Client: What surface does my nanobody cover on its target, a periplasmic sensor hybrid histidine kinase from Caballeronia?

Target: MHDLHGVSVLLVEDESSIAMLMEDMLELLGCNVADCASTLEDACARAQSGSFDVAILDVNLGGHPVYPAAAILREREIPFVFSTGYGHGGVSNEYQGVTILAKPFAMVDLERAVISALASRR

Starting nanobody: QVQLVESGGRLVQTGGSLRLSCAASGDISSIFIMGWFRQAPGKEREFVAAITRSRGRTYYADSVAGRFTISRDNAKNTVALQMNSLKPEDTAIYYCAASNTTDFFENADYWGQGTQVTVSS

Structure prediction before any mutation:
Amino acid sequence: MHDLHGVSVLLVEDESSIAMLMEDMLELLGCNVADCASTLEDACARAQSGSFDVAILDVNLGGHPVYPAAAILREREIPFVFSTGYGHGGVSNEYQGVTILAKPFAMVDLERAVISALASRR
Amino acid sequence: QVQLVESGGRLVQTGGSLRLSCAASGDISSIFIMGWFRQAPGKEREFVAAITRSRGRTYYADSVAGRFTISRDNAKNTVALQMNSLKPEDTAIYYCAASNTTDFFENADYWGQGTQVTVSS
Repeated sequence: MHDLHGVSVLLVEDESSIAMLMEDMLELLGCNVADCASTLEDACARAQSGSFDVAILDVNLGGHPVYPAAAILREREIPFVFSTGYGHGGVSNEYQGVTILAKPFAMVDLERAVISALASRR
Repeated sequence: QVQLVESGGRLVQTGGSLRLSCAASGDISSIFIMGWFRQAPGKEREFVAAITRSRGRTYYADSVAGRFTISRDNAKNTVALQMNSLKPEDTAIYYCAASNTTDFFENADYWGQGTQVTVSS
């Protein structure tokens, strides 16, 4: 619970209140939120050009699946976690093995998910 | 187990000011957001204001923005709500609330007993 100091995070979340809470959790864990995107277009742009260690991707961005951004991150070999609304539904089989954070979650759940994603790099 | 204790509720005149305080005790290390909700007679409980632990970010309901200020004293584990330019519609029981999950604005994890604020015309 101390391995995340200095870890740079891309946060993709379309609900501003949730994004703000997650940013606060990540800062308490020692992370730096490098960038935040709320639409699929912004998420793809940040995924393509941004500099960060890990991404947290809300699966559903206002009715649009996040998978185009996930595909970009995979090509760049940047680890990521999916976050989902209440329940685990709807993650593509193409991304089996990717850690899923089900909302609502505590800071310890977020920490475990980020550690797991970083450990699975390669 | 978190205990939240509010204080400061009383009768005030329209246009007056009042400061509420909430003290947190118990297993508070995991709390990352604290704030205030209120419930007027015959109405549902509604969000008023919140402040986060790490950055001290503040959130306000539209109905109180510019009139209320939430603040935090980390040394005493307390949160205060400064209420200015009070109106009769601010009359309610004010509840302190706190959470250790992302579920705060719809349903907080911990609640105080409430303190009555009454604004007379």

Consultant: It covers a helical face of hydrophobic and acidic side chains, plus a neighboring loop. All structures and binding outcomes here are computed, not measured. Numbering is sequential along each chain, with no antibody scheme.

Client: What is the expected effect of the nanobody substitution F32L?

Consultant: It is expected to enhance binding, and this candidate becomes the parent sequence. In CDR1, phenylalanine touches target L21 and M25, while leucine keeps only M25. The smaller side chain may fit more comfortably, though the contacts alone don't explain the gain.

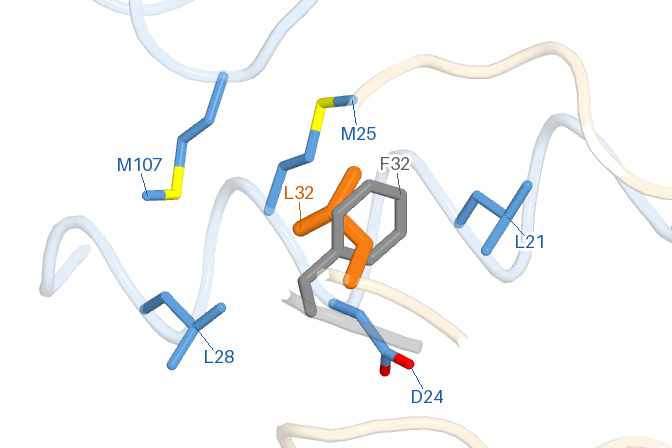
F32L near target L21, M25 and M107, with the old side chain gray, the new one orange and target residues blue. Throughout, dashed lines are the polar contacts of just the one model drawn; some don't hold up in repeat predictions, and the text doesn't count them.

Client: Where does R57F land relative to the parent sequence?

Consultant: On par in the predictions, so it is not kept. This CDR2 residue trades a salt bridge with target E23 for nonpolar contact there, and still touches target M20.

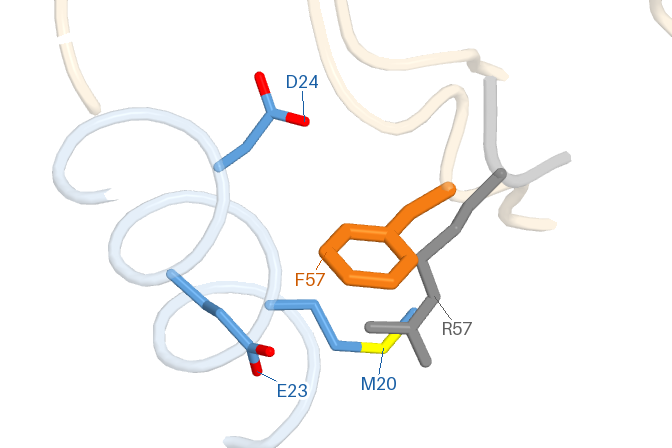
R57F beside target M20, E23 and D24.

Client: Does the M34V candidate hold on more tightly?

Consultant: Seemingly not; its modelled grip stays similar, and the parent sequence stands. Neither side chain at this CDR1 position steadily contacts the target.

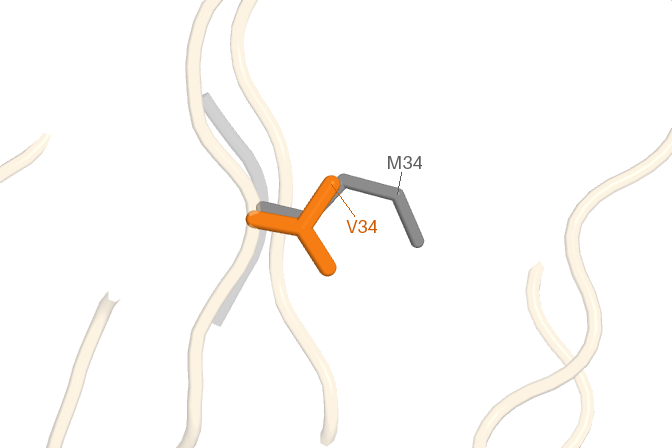
M34V, with no target residue close enough to draw.

Client: Before I order T101W, does it hurt binding?

Consultant: Yes, predicted binding suffers badly, so threonine stays. It rests against target F105 and A106 from CDR3, whereas the tryptophan candidate cannot be placed reliably. The large ring probably lacks room against that loop.

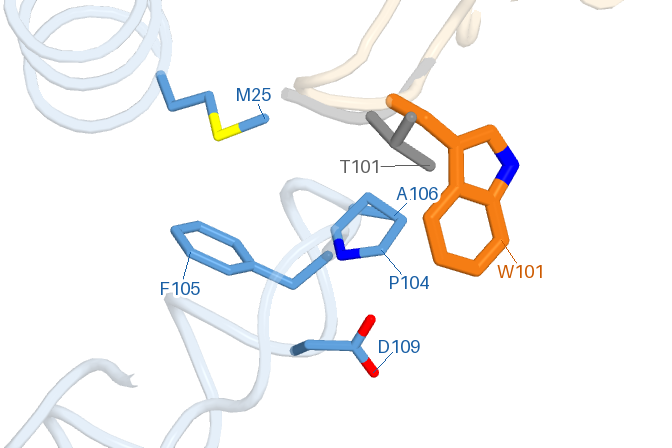
T101W near target P104, F105 and A106.

Client: What should I expect from S29F?

Consultant: Essentially no effect on predicted binding, so it is dropped. Neither residue engages the target from this CDR1 site, leaving the added ring without an apparent partner.

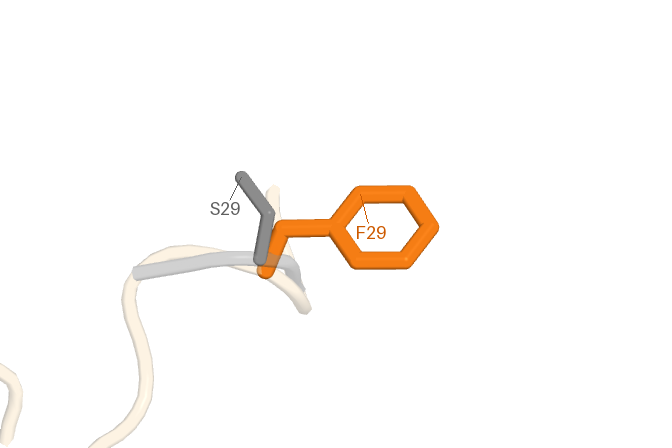
S29F, with no target residue within drawing range.

Client: Where does T52I with R53S land?

Consultant: Below the parent sequence in the predictions, so neither is kept. In CDR2, isoleucine still touches target D24 but loses threonine's hydrogen bond to it and its contact with target M20. Serine gives up arginine's contact with target L28. Either substitution could be responsible.

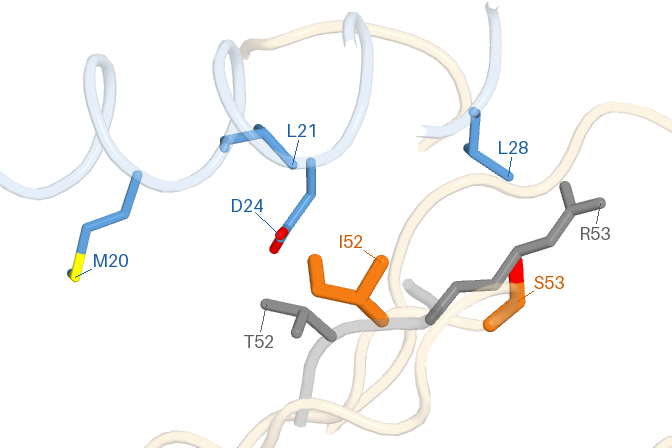
T52I and R53S near target M20, D24 and L28.

Client: Does R55K with T102K tighten the hold?

Consultant: Seemingly not; the predicted grip loosens greatly, and both are discarded. Binder R55 forms a salt bridge with target E27, while binder T102 touches target I18 and hydrogen-bonds to the backbone of target F105. With the lysines, no dependable binding arrangement emerges. A long, charged residue may suit threonine's largely nonpolar site poorly, but neither substitution is tested alone.

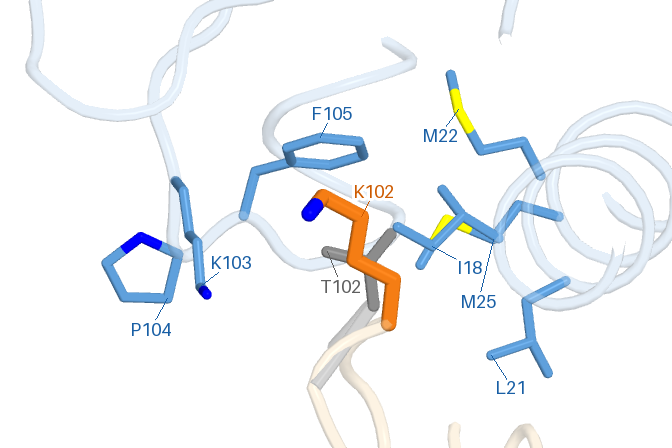
T102K among target I18, M25 and F105.

Client: Would R57Y hurt binding?

Consultant: No, it is predicted to be essentially neutral, and arginine stays. Tyrosine still touches target M20 and replaces the salt bridge to target E23 with a hydrogen bond. As with phenylalanine, the positive charge appears dispensable.

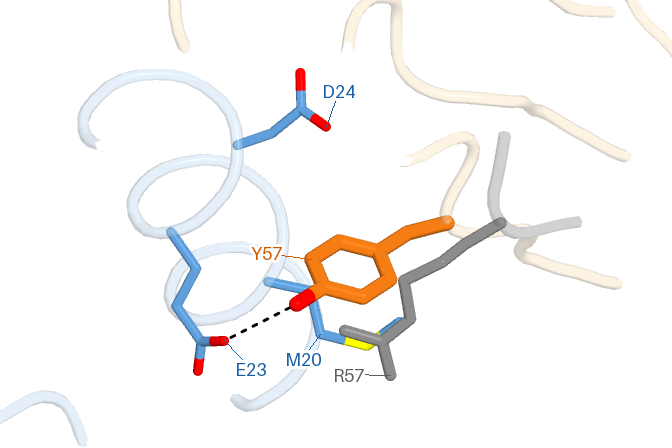
R57Y beside target M20, E23 and D24.

Client: What is the expected effect of T52S?

Consultant: Little or none is expected, so the parent sequence stands. Serine keeps the hydrogen bond to target D24 but loses contact with target M20, suggesting that threonine's methyl group adds little.

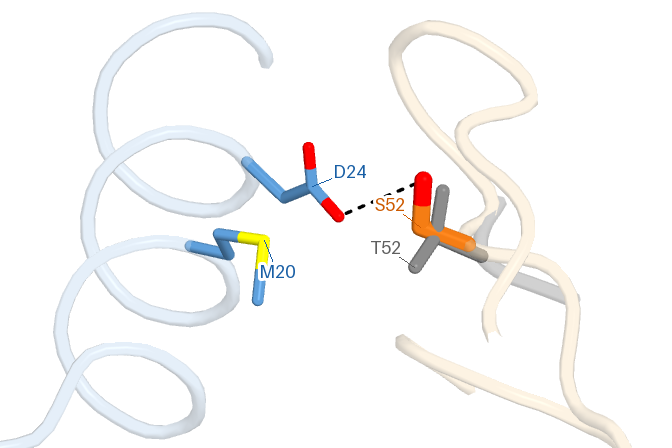
T52S beside target M20 and D24.

Client: Where does M34V with S54L land?

Consultant: Above the parent sequence in the predictions, so both carry forward. In CDR2, leucine gives up serine's hydrogen bond to target E27 and lies against target D24, E27 and L28, while binder T52 loses its bond to D24. M34V makes no steady contact and is neutral alone, so S54L probably supplies the gain. Even acidic side chains have nonpolar stems that leucine can cover.

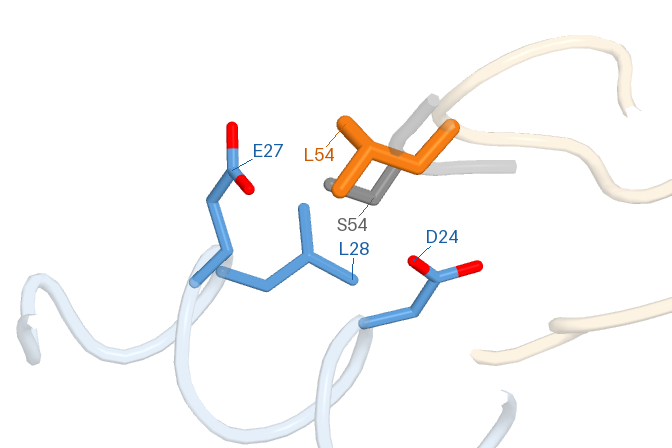
S54L beside target D24, E27 and L28.

Client: Does L54I with R55S hold on more tightly?

Consultant: Seemingly not; the computed grip loosens, and neither is kept. Isoleucine touches the same residues as leucine, but serine replaces arginine's salt bridges to target D24 and E27 with a hydrogen bond to D24. Lost charge pairing is a plausible cause, though isoleucine's shape may also matter.

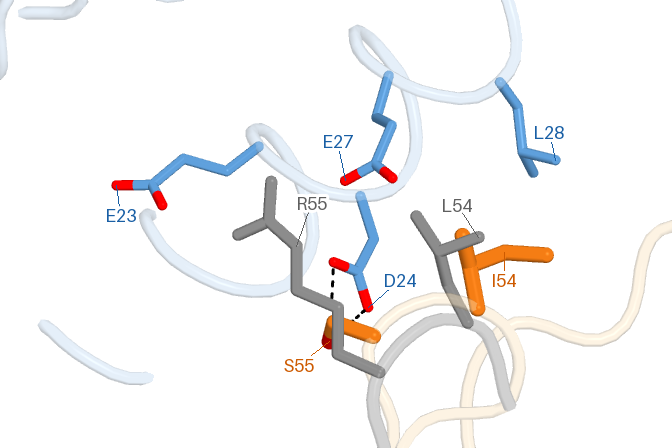
L54I and R55S near target D24, E27 and L28.

Client: Before I order L32I with L54R, does that pair hurt?

Consultant: Yes, predicted binding suffers severely, so both leucines stay. Binder I32 touches target L21 as well as M25. Binder R54 keeps target L28 and makes a backbone hydrogen bond to target D24, but no longer lies against D24 or E27 and forms no salt bridge. The blame cannot be divided between them.

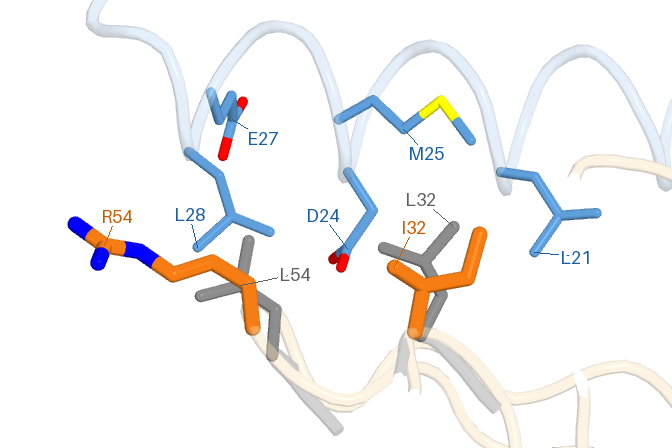
L32I and L54R near target L21, D24, M25, E27 and L28.

Client: What should I expect from I33M?

Consultant: It is expected to diminish binding sharply, so isoleucine stays. Both side chains reach target L21 from CDR1, although with methionine binder T52 loses target M20. These contacts hardly explain so large a drop; isoleucine's branched shape may matter.

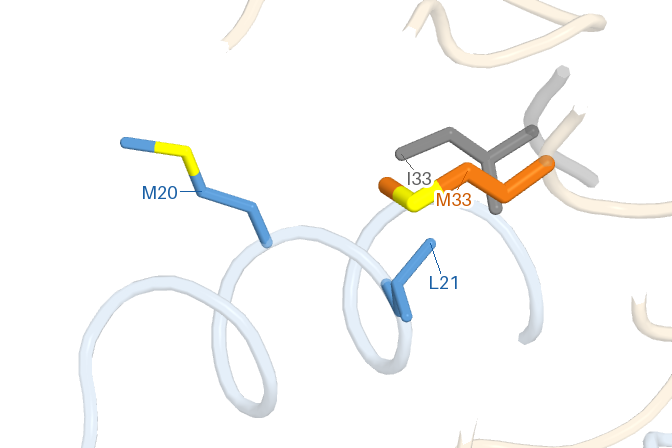
I33M beside target M20 and L21.

Client: Where does T52I land on its own?

Consultant: Far below the parent sequence in the predictions, so it is rejected. Its contact shifts from target M20 to D24, and binder L54 loses target D24 and E27. The parent sequence already lacks threonine's hydrogen bond, and serine is tolerated in an earlier candidate, so extra nonpolar bulk is the likelier problem.

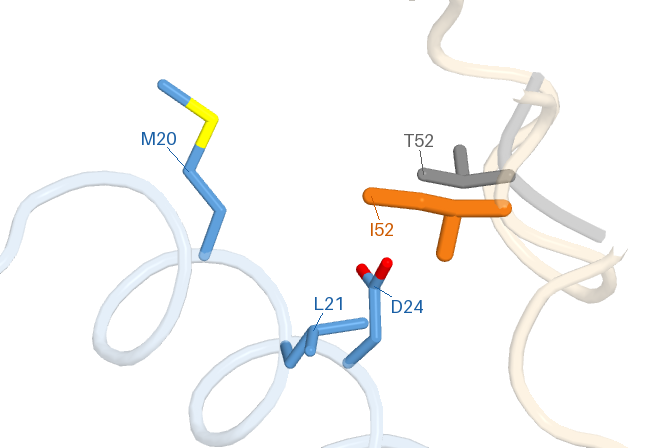
T52I near target M20, L21 and D24.

Client: Does Y59R with N100K grip more tightly?

Consultant: Seemingly not; the modelled grip loosens, and the parent sequence stands. In CDR2, arginine keeps tyrosine's contact with target M20 and adds a hydrogen bond to target S17. In CDR3, asparagine grazes target M25 and F105 through M107, while lysine only brushes A106. Binder T102 also loses target I18, but neither substitution can be singled out.

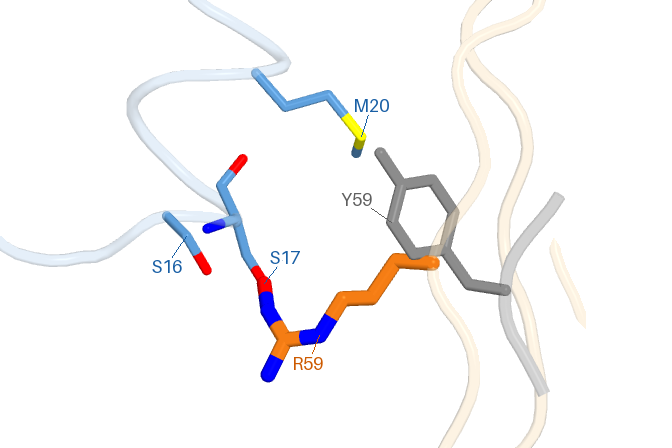
Y59R near target S16, S17 and M20.

Client: Does G56D hurt binding?

Consultant: No, it is actually predicted to help, and it carries forward. Neither residue steadily touches the target, but binder R57 gains a salt bridge to target D24, and binder R53 takes over contact with target L28 from binder L54. Aspartate may act indirectly by adjusting the shape of CDR2.

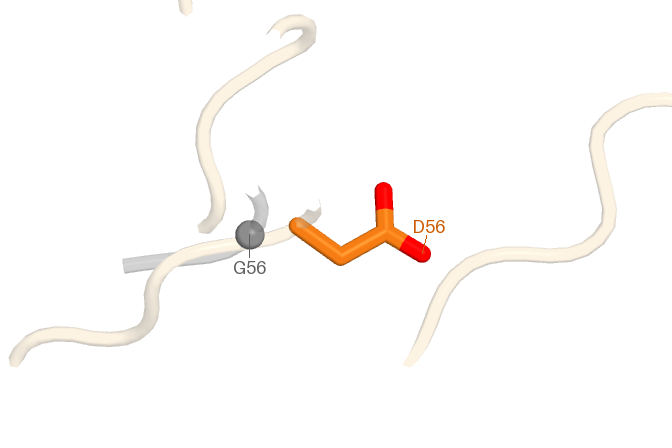
G56D, with no target residue near enough to show.

Client: Which candidate is best overall?

Consultant: The one carrying F32L, M34V, S54L and G56D. It is predicted to bind far better than the starting nanobody, with a confidently modelled interface.

Final sequence: QVQLVESGGRLVQTGGSLRLSCAASGDISSILIVGWFRQAPGKEREFVAAITRLRDRTYYADSVAGRFTISRDNAKNTVALQMNSLKPEDTAIYYCAASNTTDFFENADYWGQGTQVTVSS

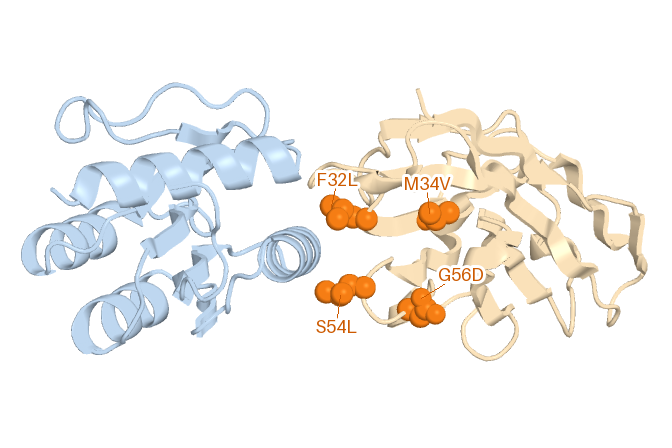
The whole final complex, with the target pale blue, the binder pale orange and side chains that differ from the start as orange spheres.

Client: What does this target want from a binder?

Consultant: The predictions favor aliphatic residues over the helical face: binder L32 on target M25, I33 on target L21, and L54 along target D24 and E27. They also favor a small polar residue at binder 52 and aspartate at 56. Binder R55 and R57 pair with the target's acids, although 57 tolerates aromatics in an earlier parent sequence. Against the target loop around F105, they favor keeping compact binder T101 and T102, the latter bonding to its backbone.

They argue against tryptophan at binder 101, isoleucine at 52 and methionine at 33. Every candidate introducing lysine or arginine also fares worse, though always with two substitutions at once, so the target's acidic patch is not reason enough to add positive charge.